# Fitting an antibody to a biotin carrier protein

The surface this antibody covers is mostly beta strand, with a tyrosine and several aliphatic side chains lying among acidic residues and lysines. It belongs to the biotin carboxyl carrier protein subunit of acetyl-CoA carboxylase from an unclassified Bradyrhizobium.

The target sequence: MNKQLYARLDGLLYDVCVKAGQKVQTGEVLYVIEAAKSQLSVKAPYSGTISQVRRGAGETLSATDVVMELDAEDAAA

The starting antibody Fv, with its heavy and light variable domains: VH: DVQLQESGPSLVKPSQTLSLTCSVTGDSGKVKVGSWIRKFPGNRLEYMGYVTKDGKAFYNPSLKSRISITRDTSKNQYYLDLNSVTTEDTATYYCANYTPEYWGQGTLVTVSA VL: DIVLTQSPATLSVTPGNSVSLSCRASQSIDDLVHWYQQKSHESPRLLIKATNNLASGIPSRFSGSGSGTDFTLSINSVETEDFGMYFCQQFSIRQPTFGGGTKLEIK

The two are predicted to dock like this:
Amino acid sequence: MNKQLYARLDGLLYDVCVKAGQKVQTGEVLYVIEAAKSQLSVKAPYSGTISQVRRGAGETLSATDVVMELDAEDAAA
Amino acid sequence: DVQLQESGPSLVKPSQTLSLTCSVTGDSGKVKVGSWIRKFPGNRLEYMGYVTKDGKAFYNPSLKSRISITRDTSKNQYYLDLNSVTTEDTATYYCANYTPEYWGQGTLVTVSA
Amino acid sequence: DIVLTQSPATLSVTPGNSVSLSCRASQSIDDLVHWYQQKSHESPRLLIKATNNLASGIPSRFSGSGSGTDFTLSINSVETEDFGMYFCQQFSIRQPTFGGGTKLEIK
Repeated sequence: MNKQLYARLDGLLYDVCVKAGQKVQTGEVLYVIEAAKSQLSVKAPYSGTISQVRRGAGETLSATDVVMELDAEDAAA
Repeated sequence: DVQLQESGPSLVKPSQTLSLTCSVTGDSGKVKVGSWIRKFPGNRLEYMGYVTKDGKAFYNPSLKSRISITRDTSKNQYYLDLNSVTTEDTATYYCANYTPEYWGQGTLVTVSA
Repeated sequence: DIVLTQSPATLSVTPGNSVSLSCRASQSIDDLVHWYQQKSHESPRLLIKATNNLASGIPSRFSGSGSGTDFTLSINSVETEDFGMYFCQQFSIRQPTFGGGTKLEIK
């Protein structure tokens, strides 16, 4: 099941730590946003495969920007 | 493909300002945020700060009173100014992108009377 | 400031053997560590992102592990091109810091 992962806050995309096609586990760091005074890591909410990466390091994000997409293994429950 | 290249003086006298330029060629979209990092004798690396494409900067607090990082987007260049240098500022200076993932070749700057 | 302590300072190895390089943080940094290689007269090269994610073009003999305060870079079957300096970098706070480095040299 494909899930879009949003920035959810304004900031700079510090880094994207995973690649399209990569398998990830729940809790794995996917990307990091520099917001205000700290780095905020966004972690995989489900295990699955990264289907698309839409943004790269140094991009300015608004809260509604999609950073990447996750094809989740078990989001149907 | 992106290339970053540092340029500027290799020798600066104490109390002067060290001024360096980073020129970005090729896929300059990979350097939306430009940073400066330096490597001291003895292999210690220090992140100095960055400038965004909008011209906003962040500086290492230990350098904040002495450092300025600026950019000229029309030239695909960004700049380091480090004021009031001492011999402790002798280092190899690198420009790089935000992560940093893409680095210049580095330029050695010696601060000596 | 977050201090990263790398050990050992120098590691001597015969090519073909495997090694592990340590990076310890002065406070928890979650998984937010990058690893870099720097050979003589070259710029640093990003190896590993966020503890265990191999950067583009990096051979699979490199891997990373750890969490919190203790992190490891592992090189399986060291090759002659792998000798040089290795640095860890934290990015858990806005001011990134680097470890003091480990020199990997031929035994």

Numbering runs sequentially along each chain, without an antibody numbering scheme. Each mutant is made from, and compared with, the best design so far, called the parent. Every structure and outcome here is a computed prediction, with no laboratory measurement behind it.

## The CDR3 loops around target Y14

Light F91->E, in CDR-L3, is predicted to destabilize the complex severely. The parent's phenylalanine rests against target Y14 and V32, while the mutant has no reliable placement on the target. Glutamate probably fits poorly because it puts a negative charge on a hydrophobic patch near target D15.

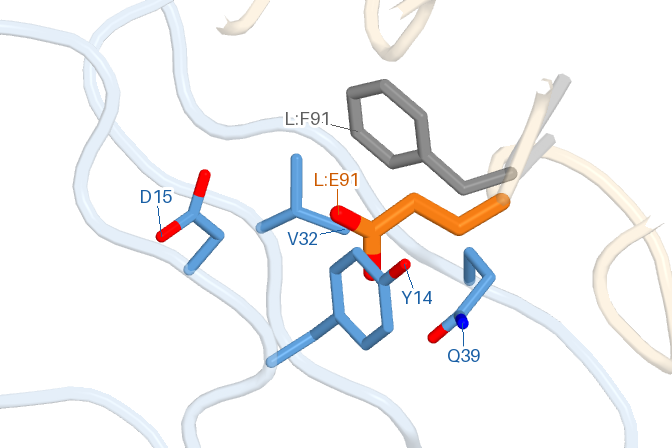
Light F91->E is overlaid on the parent's pose, with the old side chain in gray, the new one in orange, and target Y14, D15, V32 and Q39 in blue. In every panel, a dashed line is a polar contact in that particular model; the text goes by what most predictions agree on, which may be fewer bonds.

Together, heavy A57->T, heavy Y98->R, heavy T99->N and light R94->T are predicted to stabilize the complex. In CDR-H3, heavy R98 trades the tyrosine's hydrogen bond to target E34 for a salt bridge, keeping contact with target Y14 but leaving L12, L13 and G58. Heavy N99 retains the backbone hydrogen bond to target Y14 and adds a hydrogen bond to target D15, a natural partner for an amide.

In CDR-L3, light T94 still touches target E34 but gives up the salt bridge, and its hydrogen bond to the target backbone moves from A36 to K37. Heavy T57, in CDR-H2, makes no consistent contact. No single substitution can take the credit, and all four pass into the new parent.

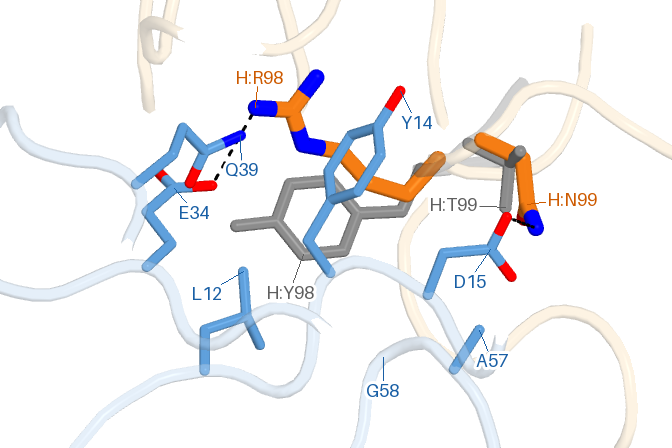
Heavy Y98->R and T99->N are shown with target L12, Y14, D15, E34 and G58.

## CDR-L2 and CDR-H3

Light L54->Y, in CDR-L2, is predicted to destabilize the complex. Both residues hydrogen bond to target K19 through their backbone, so the ring adds no contact. Elsewhere, light H34 loses its hydrogen bond to target D15, while light T94 gains bonds to the target backbone at A36 and K37. The loss may outweigh those gains, but nothing at the substituted position explains the result.

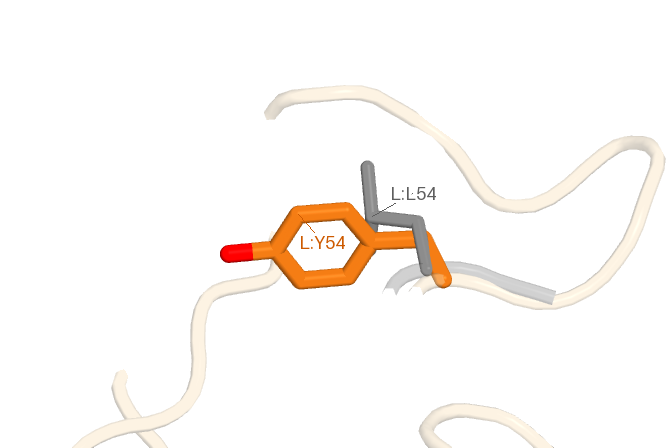
Light L54->Y is shown with no target residue near enough to draw.

Next door, light N53->L is predicted to destabilize the complex strongly. The asparagine hydrogen bonds to target Q22, which a leucine side chain cannot do. The mutant's binding geometry is uncertain, but the result suggests that this spot needs a polar group.

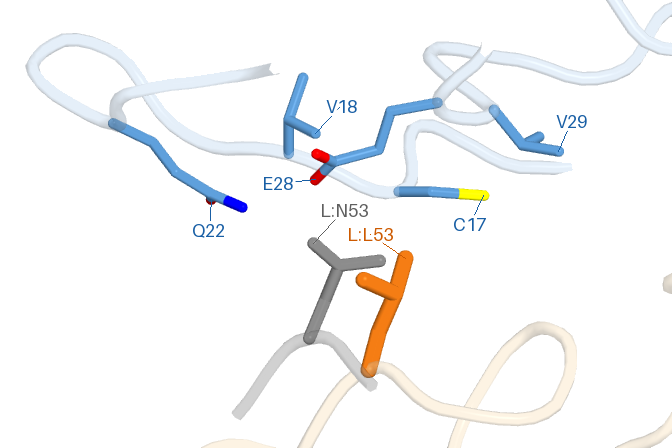
Light N53->L appears beside target C17, V18, Q22, E28 and V29.

Combining heavy T52->R, heavy R98->H, heavy N99->D and light A55->R is predicted to destabilize the complex greatly. In the parent, heavy T52 in CDR-H2 has no consistent partner, and light A55 in CDR-L2 only grazes target K19. The CDR-H3 changes are easier to suspect: a mostly neutral histidine would weaken the pairing with target E34, and aspartate would put like charges together at target D15. With no dependable structure and four simultaneous changes, the cause remains open.

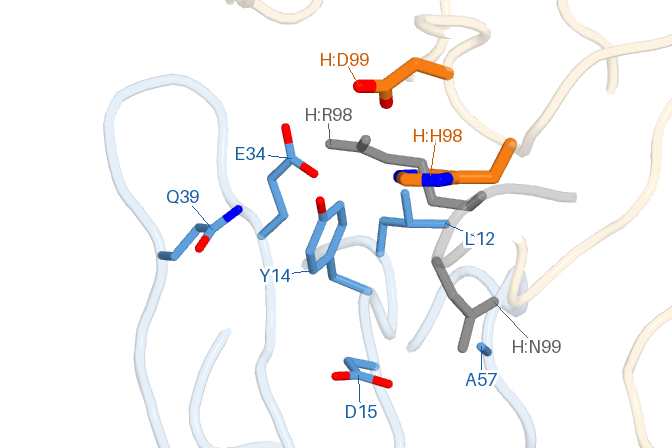
Heavy R98->H and N99->D are drawn with target L12, Y14, D15 and E34.

## The surface around target L12, E34 and Q39

For heavy Y50->Q, in CDR-H2, the prediction is a much less stable complex. The tyrosine lies against target L12 and E34 and hydrogen bonds to the latter. Glutamine can also donate a hydrogen bond, but it lacks the ring's reach and rigidity, which may be why the mutant finds no clear binding position.

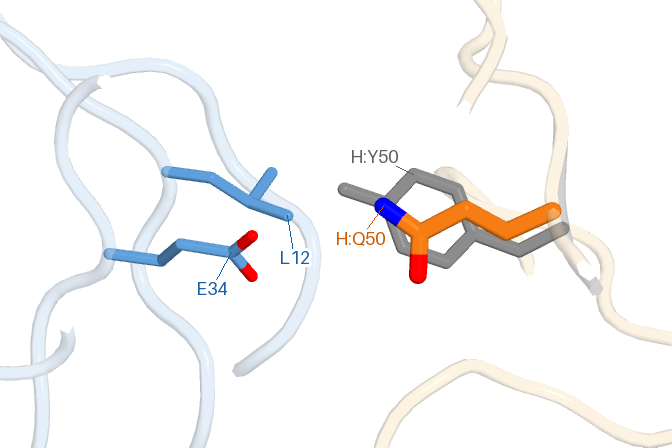
Heavy Y50->Q is shown next to target L12 and E34.

Light S92->G, in CDR-L3, is predicted to destabilize the complex sharply. The serine merely brushes target Q39, so direct contacts do not explain why the mutant's placement becomes unreliable. Glycine might loosen the loop that holds light F91.

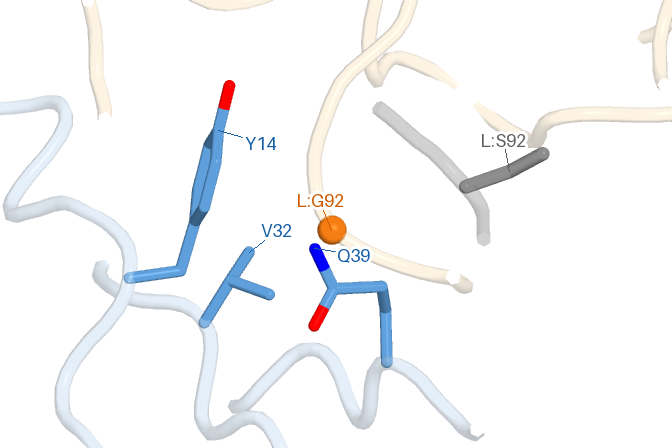
Light S92->G is overlaid on the parent's pose near target Y14, V32 and Q39.

In CDR-H1, heavy V33->T brings a large predicted destabilization. The valine sits against target L12 and G58, and the mutant yields no trustworthy arrangement. Threonine has nearly the same shape, so the likely cost is a hydroxyl where the surface prefers a methyl group.

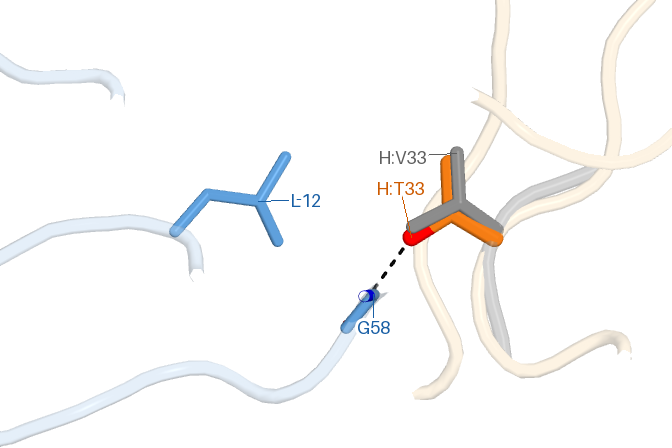
Heavy V33->T appears with target L12 and G58.

Light T94->Q, back in CDR-L3, is predicted to destabilize the complex severely. The threonine touches target E34 and hydrogen bonds to the backbone of target K37, while the glutamine's contacts cannot be assigned. Length alone is an unlikely cause, since the starting design accommodates arginine here, and the reason remains unclear.

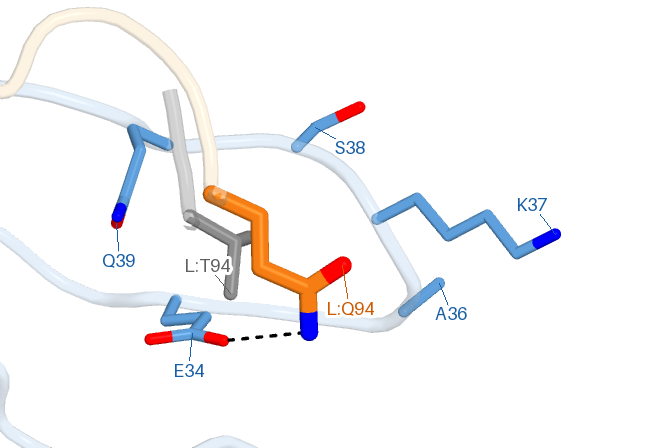
Light T94->Q is drawn alongside target E34, A36, K37, S38 and Q39.

## The CDR1 loops and the partners of target E34

With light L32->Y, in CDR-L1, the complex is predicted to be far less stable. The leucine nestles against target V29 and S41. A longer, rigid ring may crowd that space, although the mutant's structure is too uncertain to confirm a clash.

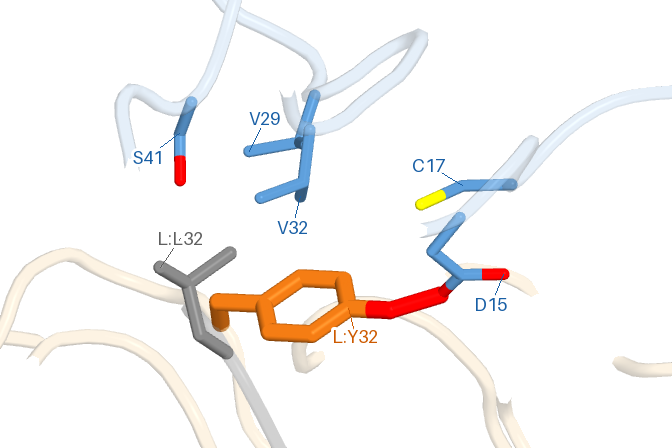
Light L32->Y is shown among target D15, C17, V29, V32 and S41.

Heavy R98->K, in CDR-H3, is predicted to destabilize the complex greatly. The arginine lies against target Y14 and forms a salt bridge with target E34. Lysine keeps the charge, yet the mutant has no well-defined binding mode. The position may need a flat group that can both pack and donate hydrogen bonds, as arginine and the original tyrosine do.

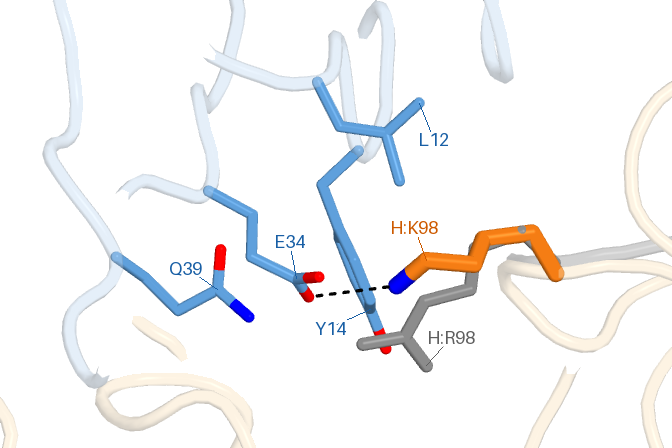
Heavy R98->K appears with target L12, Y14, E34 and Q39.

A large destabilization is predicted for heavy K32->G, in CDR-H1. The lysine leans on target G58 and E59, and without it the antibody cannot be placed reliably. Glycine removes the side chain and its charge and frees the backbone, any of which could matter.

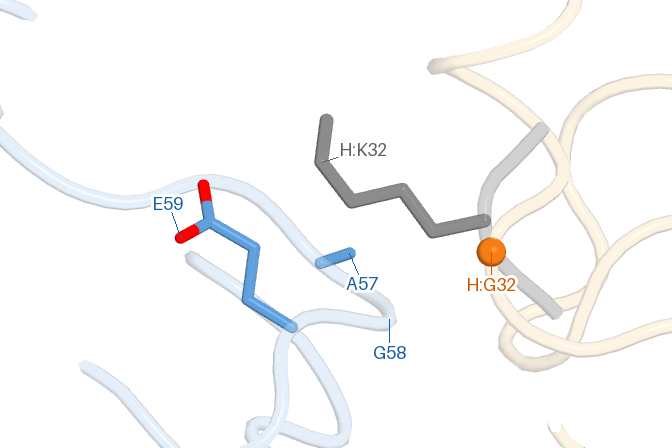
Heavy K32->G is drawn beside target A57, G58 and E59.

Heavy Y50->F, in CDR-H2, is predicted to destabilize the complex strongly. Phenylalanine keeps the ring that meets target L12 but lacks the hydroxyl that bonds to target E34. Although the mutant's geometry is unresolved, this result and the glutamine mutant together suggest that the site needs both ring and hydroxyl.

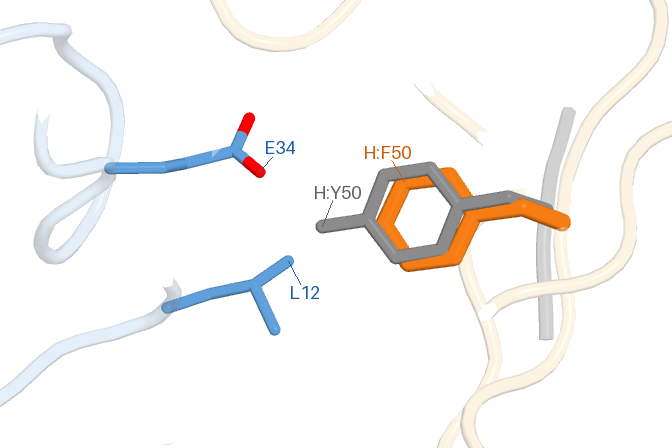
Heavy Y50->F is shown with target L12 and E34.

Heavy R98->Y, a return to the starting residue, is predicted to stabilize the complex. The salt bridge to target E34 becomes a hydrogen bond, and the ring reaches target L12, L13 and G58 as well as Y14. Heavy N99 gains contact with target Y14 and A57, and light N53 bonds to the backbone of target C17, though heavy V33 loses touch with target L12.

Broad packing seems to be worth more here than charge. The earlier four-substitution gain therefore probably comes from among the other three changes, which stay alongside the tyrosine in the new parent.

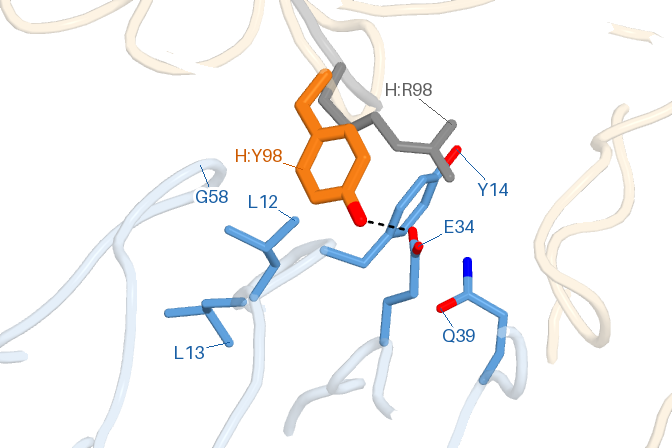
Heavy R98->Y appears among target L12, L13, Y14, E34, Q39 and G58.

## From the light chain's rim to the center

Light S56->R, in CDR-L2, is predicted to leave the stability of the complex about the same. Either residue makes only glancing contact with target K19, which fits a peripheral position. The parent keeps its serine.

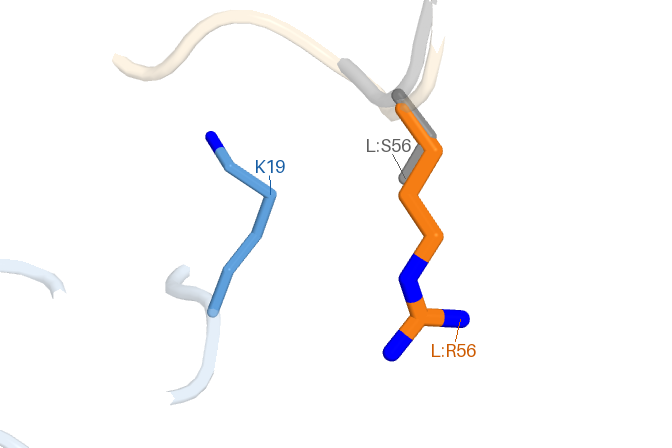
Light S56->R is shown near target K19.

The mutant carrying heavy N99->Q, light D30->L, light K49->H and light S92->N is predicted to destabilize the complex severely. Its binding position is uncertain, so only the parent's contacts offer clues. Light D30 in CDR-L1 forms a salt bridge with target K43, which leucine cannot preserve. Light K49, a framework residue, pairs with target D15 and bonds to the backbone of target V16, roles that a shorter, mostly neutral histidine may not fill.

Lengthening heavy N99 could also upset its hydrogen bond to target D15, whereas light S92 hardly reaches target Q39. None of the four can be singled out.

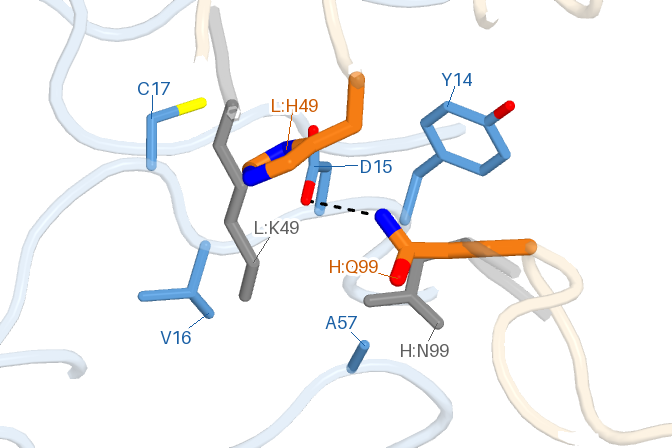
Heavy N99->Q and light K49->H are drawn with target Y14, D15, V16, C17 and A57.

Light P96->Y, in CDR-L3, is predicted to stabilize the complex. Where proline only skims target Y14, tyrosine packs against it and hydrogen bonds to target E34 and Q39. These additions apparently outweigh the loss of the bond from light N53 to the backbone of target C17, and the substitution is kept.

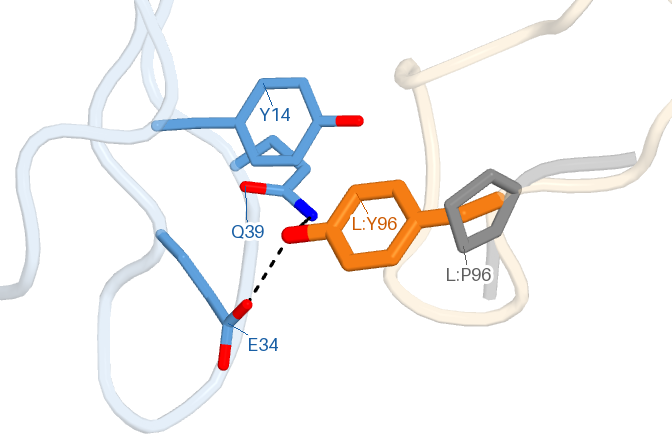
Light P96->Y appears with target Y14, E34 and Q39.

## The whole interface

The best design carries heavy A57->T, heavy T99->N, light R94->T and light P96->Y. Its interface is modelled with confidence, and its complex is predicted to be far more stable than the starting one.

Its sequence: VH: DVQLQESGPSLVKPSQTLSLTCSVTGDSGKVKVGSWIRKFPGNRLEYMGYVTKDGKTFYNPSLKSRISITRDTSKNQYYLDLNSVTTEDTATYYCANYNPEYWGQGTLVTVSA VL: DIVLTQSPATLSVTPGNSVSLSCRASQSIDDLVHWYQQKSHESPRLLIKATNNLASGIPSRFSGSGSGTDFTLSINSVETEDFGMYFCQQFSITQYTFGGGTKLEIK

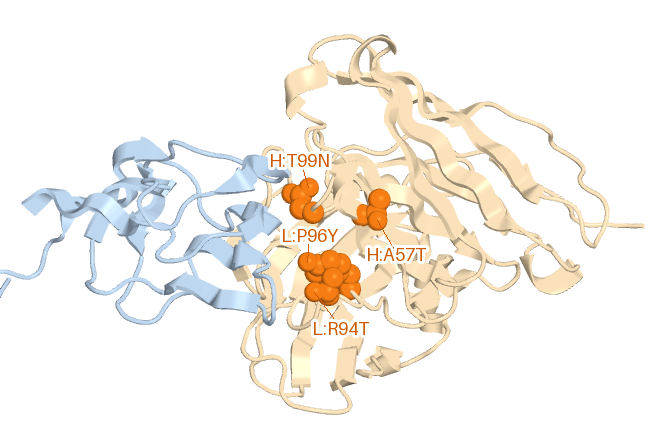
The final complex shows the target in pale blue and the antibody in pale orange, with side chains that differ from the start as orange spheres.

The predictions favor tyrosines at heavy 50, heavy 98 and light 96, where each ring packs against target L12 or Y14 and each hydroxyl can bond to target E34. Around them, they favor hydrophobic side chains at light F91, light L32 and heavy V33, a polar amide at light N53, and retention of heavy K32, light S92 and light T94. The favored design also meets target D15 with heavy N99, light H34 and light K49, and target K43 with light D30, though none of these is tested alone.

The predictions argue against adding charge or polarity to the hydrophobic contacts, putting glycine at heavy 32 or light 92, and using tyrosine at light 32 or 54. Even conservative swaps near target E34 can be costly. Above all, they favor side chains that supply packing and a hydrogen bond together at the center of this surface.